A nanobody against the ribonuclease P protein component

A tyrosine on one of the helices of the ribonuclease P protein component was the landmark of this site, with small glycine and alanine neighbours leaving room around its ring. Beside the helix lay a stretch of sheet rich in valines, with a lysine and an arginine nearby. The binder was a nanobody of 117 residues, and a script chose replacements in it, each round starting from the best design so far, the baseline. All structures and binding effects here were computed, and none was measured experimentally.

Target sequence: MRYRPLRHNSEFGRVYARGKAYVDHALVLYVLKTRAKQTRVGLTATKKVGCAVQRNRARRVMKAAIDEHLDYNIGGYNLIFVARAATPRLKSWQVSRAVARLFRAAGLPDKALRPDAPPPASRPPRRPSGPAPEDAAP

Starting nanobody: QVQLQESGGGLVQPGGSLRLSCAASGFTNDDYQVRWYRQAPGEEREFVAFIILFIDFTNYADSVKGRFTISRDNGKNTLYLQMNSLKPEDTAVYFCVAIDLYGGESWGQGTQVTVSS

A model of the two together, with the target as the first chain:
């Protein structure tokens, strides 16, 4: 399911001015509740994040995390995900965890918590020294 | 604790320019939004412009776009509002406000700008 982008400076400005910020080391999330039936999303990665390659990576890892957690059909929100300097240096599973924490803090529904949802990106499993410790659930 | 002090107001002719300063103390990082508001006598407070310090995002009220520019010094202690092509309707007390990421607000005392022939 695809989110609809915020496109114009005025749309970003409204979210920054009227929305509530939620902070993580990996990124900042601004949330503005709207009357629209669908959620719209902006991604911000400025030169303070780094060079163009780093900014592109930051956008990519954030977009992947958003796709795992956000169902924009559930209500009207305007969301802005703002990369921080750390964002392009983090693994995709670290950014996914950060988005989950931010959704919890903001009270946003998280589609990764649905019973039939595919598992989110995760840290590569450590190889245990003994028998497999996980006999059941993921 | 963040504290703000505006300066640079004064009397100016229509078409003139002024640069307002917002001297900030107590910033420990860039996790702030700084806004300029103005209020004319008997009017409600009006948004003018803001900057989000940890990104270079700026936004302006339509009434000042192209005439006003918000900026920050290299030392990160002072925010500026450059006001060009001033009009009588720009006459007001101008306030700067720092808003942290948790919604905490710190207001300056205001500086008077008067545009009159």
């Amino acid at each position: 399911m695809r989110y609809r982008p915020l496109r114009h400076n005025s749309e970003f400005g409204r979210v920054y001015a009227r929305g509530k910020a939620y902070v993580d080391h990996a990124l900042v999330l601004y949330v503005l509740k709207t009357r629209a039936k669908q959620t719209r999303v902006g991604l911000t990665a400025t030169k303070k994040v780094g060079c163009a390659v780093q900014r592109n990576r930051a956008r990519r890892v954030m977009k992947a995390a958003i796709d795992e957690h956000l169902d924009y059909n559930i209500g009207g929100y305007n969301l802005i995900f703002v990369a921080r300097a750390a964002t392009p240096r983090l693994k995709s599973w670290q950014v996914s965890r950060a988005v989950a924490r931010l959704f919890r803090a903001a009270g946003l529904p998280d589609k990764a918590l649905r019973p039939d949802a595919p598992p989110p990106a995760s840290r590569p499993p450590r190889r245990p020294s003994g028998p497999a410790p996980e006999d059941a659930a993921p | 604790q963040v504290q703000l002090q505006e300066s640079g107001g004064g009397l100016v002719q229509p078409g003139g320019s002024l640069r307002l300063s917002c001297a900030a103390s107590g910033f420990t990082n860039d996790d702030y939004q700084v806004r300029w508001y103005r209020q004319a006598p008997g009017e409600e407070r009006e948004f003018v412009a803001f900057i989000i310090l940890f990104i270079d995002f700026t936004n302006y009220a339509d009434s000042v776009k192209g005439r006003f520019t918000i900026s920050r010094d290299n030392g990160k202690n002072t925010l500026y509002l450059q006001m060009n092509s001033l009009k009588p309707e720009d006459t007001a007390v101008y306030f700067c406000v720092a808003i942290d990421l948790y919604g905490g607000e710190s207001w300056g005392q205001g500086t008077q700008v008067t545009v009159s022939s």

Numbering runs sequentially along each chain, without an antibody scheme. At the start, the nanobody's F50, I52, I55 and F57, all in CDR2, gathered around that tyrosine, target Y16. From CDR1, Q33 and R35 hydrogen-bonded to the backbone of target Y16 and A17, while CDR3 rested on target V23.

The first round made F57G in the nanobody, removing a ring that lay against N9, F12, G13 and Y16 of the target helix. The predicted effect was strongly negative, and the complex could no longer be modelled with confidence. Glycine probably left that face of the helix uncovered, and may also have loosened the loop.

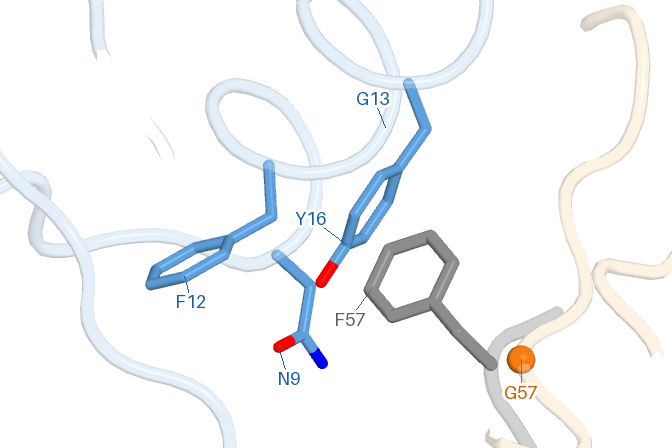
F57G beside target N9, F12, G13 and Y16, with the old side chain gray, the new one orange and target residues blue. The close-ups each come from a single predicted structure, whose polar contacts are dashed; the text goes by what most predictions agree on, which may be fewer bonds.

Next came L101F in CDR3, where the leucine touched target V23. This had a negative predicted effect. The phenylalanine reached both V23 and V28, but nanobody Q33 lost its hydrogen bond to the Y16 backbone, and R35 and F50 lost their packing on A17 and G13. The rigid ring may have gained its place on the sheet by shifting the nanobody away from the helix.

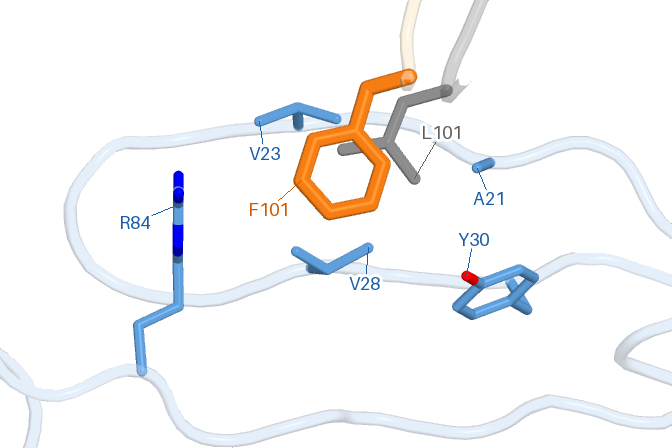
L101F with target A21, V23, V28, Y30 and R84.

F57V put a short, branched side chain in place of the ring covering target N9, F12, G13 and Y16. The predicted effect was negative, and no reliable binding arrangement emerged. Valine is hydrophobic, but presumably too short to span that stretch of helix.

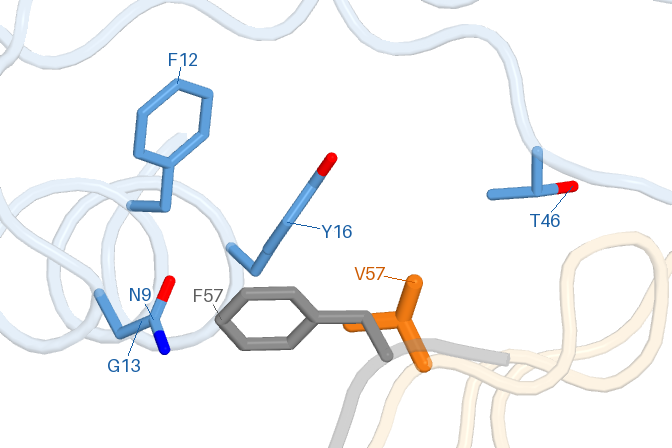
F57V with target N9, F12, G13, Y16 and T46.

With F57M, the same helix contacts were handed to a longer, flexible side chain. Here the computed effect was strongly negative, again without a dependable pose. Length and hydrophobicity were evidently not enough, which suggested that the flat ring mattered, lying over the opening that target G13 leaves on the helix.

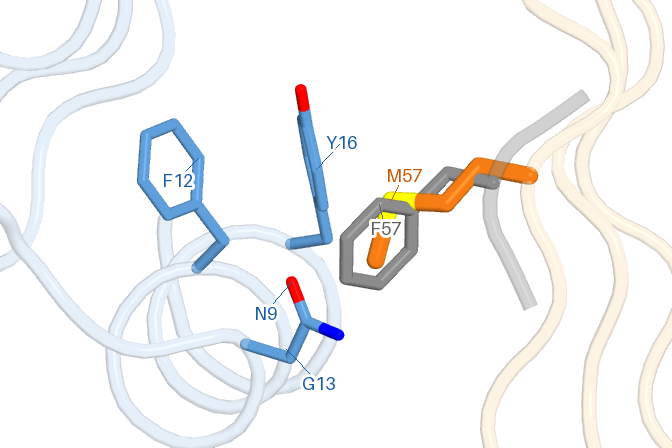
F57M with target N9, F12, G13 and Y16.

Round five tried L53P, at a CDR2 residue whose backbone hydrogen-bonded to target K48. The predicted effect came out negative. Proline made no stable contact with the target, and neighbouring F54 came away from target V82. Its ring restricts the backbone and removes the amide hydrogen, so it probably disturbed the loop shape that both contacts relied on.

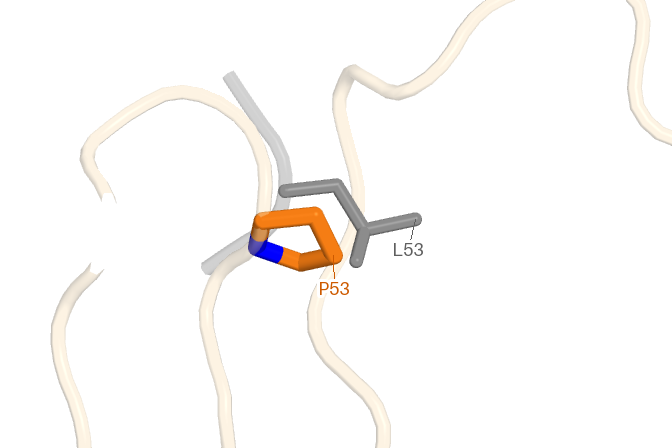
Close-up of L53P, with no target residue near enough to draw.

F54I then changed that neighbour, whose ring sat on Y30 and V82 of the target sheet. A large negative effect was predicted, and the nanobody's placement became uncertain. Isoleucine branches right next to the backbone, which may have crowded the loop or kept the side chain from reaching the sheet.

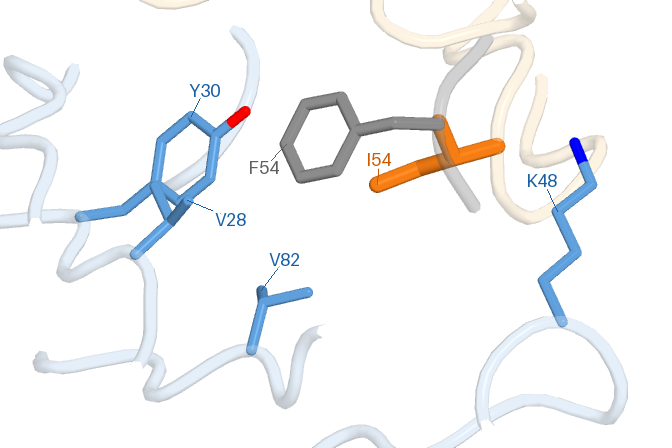
F54I with target V28, Y30, K48 and V82.

Round seven combined D31L, F54L and L101M. Nanobody D31 had formed a salt bridge with target R84, F54 had lain on Y30 and V82, and L101 on V23. Together they had a positive predicted effect, and all three entered the baseline. L31 and M101 now met V23, while L54 met V28 and V82. The salt bridge was gone, as were R35's packing on A17 and the hydrogen bonds from nanobody T58 and N59 to target N9. Adaptable aliphatic side chains on the valines plausibly outweighed those losses, though no single replacement could be credited.

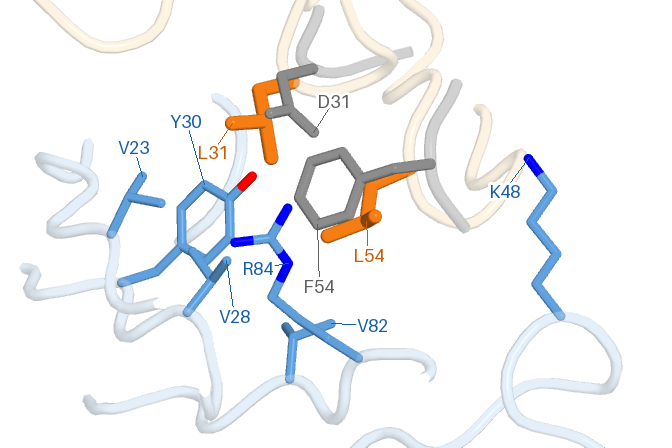
F54L and D31L with target V23, V28, Y30, K48, V82 and R84.

L31W enlarged the newly placed leucine, which rested on target V23. Its predicted effect was negative. Tryptophan touched the same valine and gained no other partner, so its extra bulk was apparently accommodated for no return.

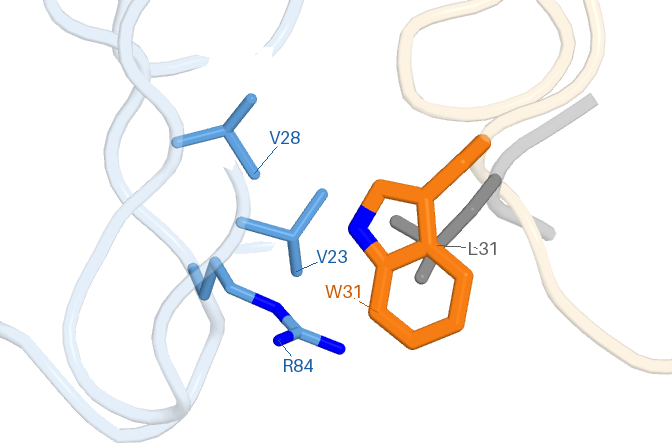
L31W with target V23, V28 and R84.

Y102R changed a CDR3 tyrosine that had touched target V23 at the start but by now had no consistent contact. The effect was predicted to be positive, and the arginine was carried forward. It made no consistent contact either, so the contacts did not explain the gain.

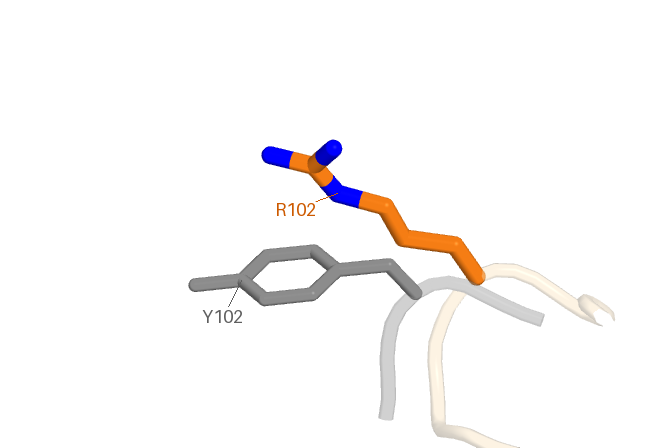
Close-up of Y102R, with no target residue in drawing range.

Round ten introduced Q33S, F57N and N59S together. Nanobody Q33 had bonded to the backbone of target Y16, F57 had covered the helix from N9 to Y16, and N59 had only grazed N9 and G13. The predicted effect was severely negative, with no trustworthy model of the complex. Losing the ring at 57 could have been enough, judging from earlier rounds, but the two serines were not tested separately.

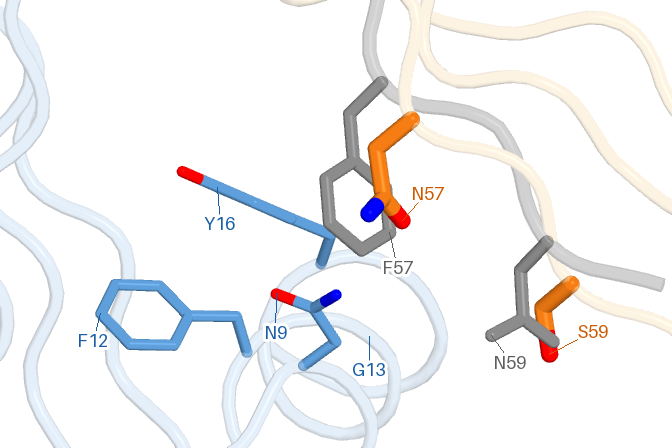
F57N and N59S with target N9, F12, G13 and Y16.

Another set followed, F50L, L54W and F57I. In the baseline, F50 lay on target G13, Y16 and A17, L54 on V28 and V82, and F57 on N9, F12, G13 and Y16. The combination was strongly negative in the prediction and gave no convincing pose. It took two rings off the helix and added a bulky one by the sheet, and any of these changes might have contributed.

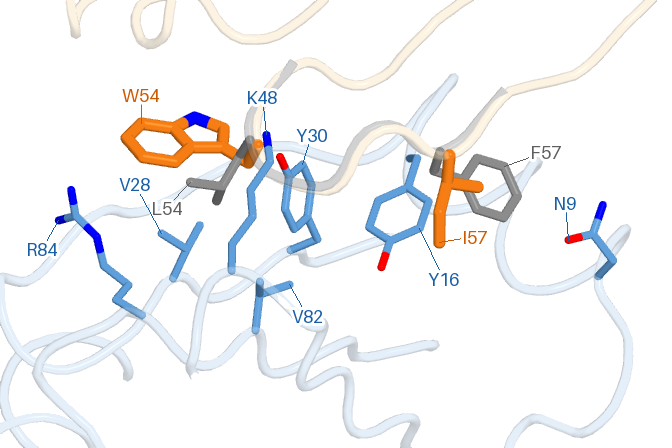
L54W and F57I laid onto the earlier design's pose, with target N9, Y16, V28, Y30, K48, V82 and R84.

L53V revisited the residue whose backbone bonded to target K48. The predicted effect was essentially neutral, and the baseline kept its leucine. Valine preserved that bond, although nanobody Q33 lost its own to Y16. Set beside the proline result, this suggested that backbone geometry mattered more here than the exact side chain.

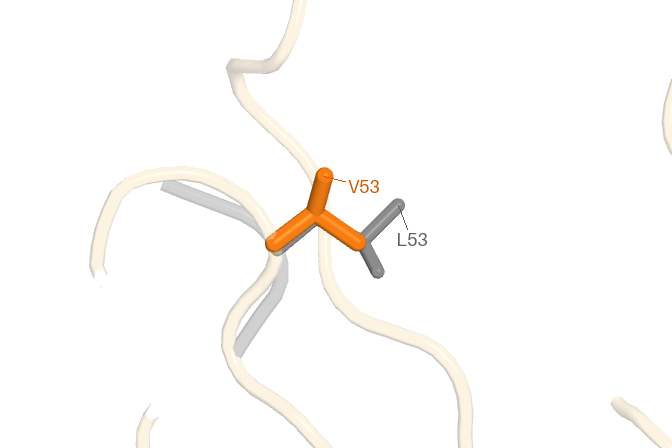
Close-up of L53V, with no target residue close enough to show.

In round thirteen, D100S removed a CDR3 charge that had no lasting contact with the target. A positive effect was predicted, and the serine joined the baseline. It made no lasting contact itself, but nanobody M101 now reached target V28, and R102 settled on V23, despite coming near the like charge of target R84. The benefit was probably indirect, with the loop sitting better against the sheet.

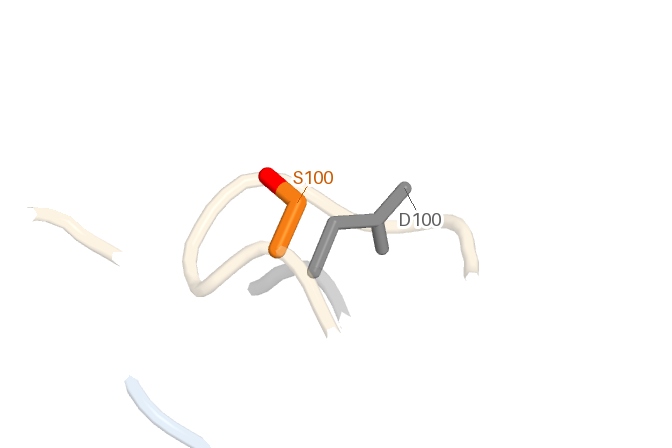
Close-up of D100S, without any target residue near enough to draw.

R35Y replaced an arginine that hydrogen-bonded to the backbone of target A17 and was again packed against that residue. The predicted effect was negative. Tyrosine only brushed A17, and nanobody F57 slipped off N9 and F12, although L31 picked up a contact with R84. The long, flexible arginine seemed to tether the helix in a way the stiffer ring could not.

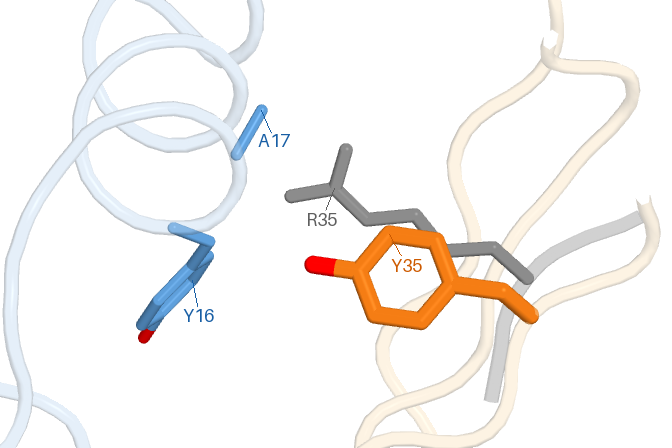
R35Y with target Y16 and A17.

L31Y returned to the leucine on target V23, and its predicted effect was strongly negative. Yet the tyrosine kept V23, packed against R84 and hydrogen-bonded to it, while the backbone of nanobody L54 gained a bond to K48. Against that, nanobody R102 left V23 and moved away from R84. The ring may have displaced CDR3, but the contacts did not account for so large a penalty.

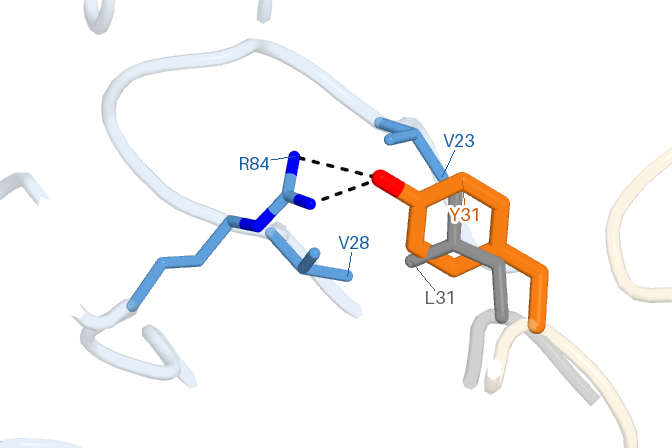
L31Y with target V23, V28 and R84.

L31F placed a ring without the hydroxyl at the same spot on target V23. This too was negative in the prediction, though less so. Phenylalanine touched V23 and R84, and the L54 backbone again bonded to K48, but nanobody M101 lost V28 and R102 drew back from V23 and R84. With all three aromatics faring worse than leucine, space at this position appeared to be limited.

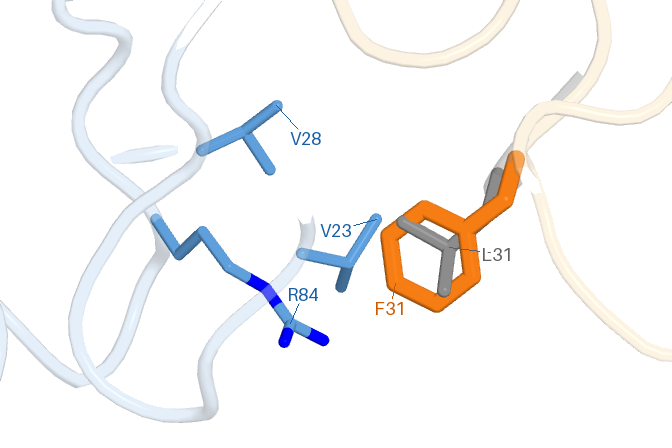
L31F with target V23, V28 and R84.

L54R put a positive charge where the nanobody's leucine rested on target V28. The computed effect was heavily negative, and no confident placement was found. Arginine was probably a poor match for a hydrophobic patch flanked by the target's own positive K48 and R84.

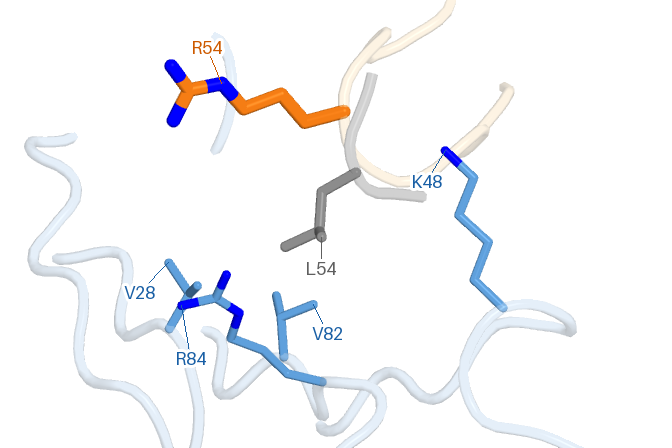
L54R with target V28, K48, V82 and R84.

The best design overall was the baseline from round thirteen, carrying D31L, F54L, D100S, L101M and Y102R. Its interface was modelled with confidence, and the predicted effect relative to the start was strongly positive.

Final nanobody: QVQLQESGGGLVQPGGSLRLSCAASGFTNDLYQVRWYRQAPGEEREFVAFIILLIDFTNYADSVKGRFTISRDNGKNTLYLQMNSLKPEDTAVYFCVAISMRGGESWGQGTQVTVSS

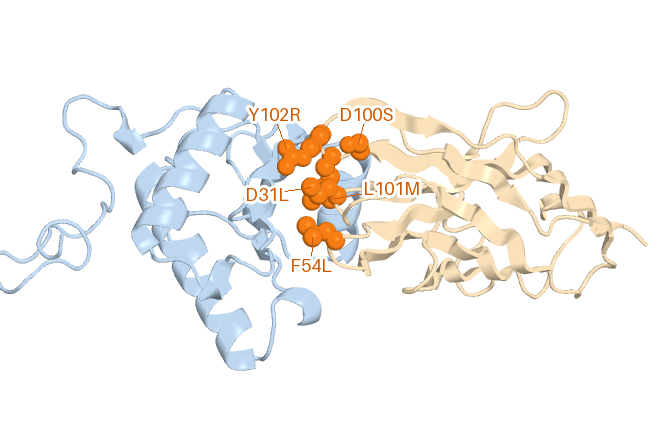
The whole final complex, with the target pale blue, the nanobody pale orange and side chains that differ from the start as orange spheres.

On the target helix, the predictions favored keeping the hydrophobic cluster of nanobody F50, I52, I55 and F57 around Y16, above all the phenylalanine at 57, since every design without it lost a reliable pose. They also favored arginine over tyrosine at 35, bonding to the helix backbone alongside Q33. On the sheet they favored medium-sized aliphatic side chains, with L31 on target V23, L54 on V28, and M101 spread across A21, V23, V28 and Y30. Serine at 100 and arginine at 102 were preferred to the original residues, the serine probably acting through the shape of CDR3.

Target K48 was met by the backbone of nanobody residue 53, where leucine and valine both served, and in the final model by salt bridges from D30 and D56, which were never varied. The predictions argued against proline at 53, isoleucine or arginine at 54, aromatic rings at 31 and phenylalanine at 101. Added contacts at 31 or 101 did not pay in these models when they came at the expense of the existing fit on the helix or the sheet.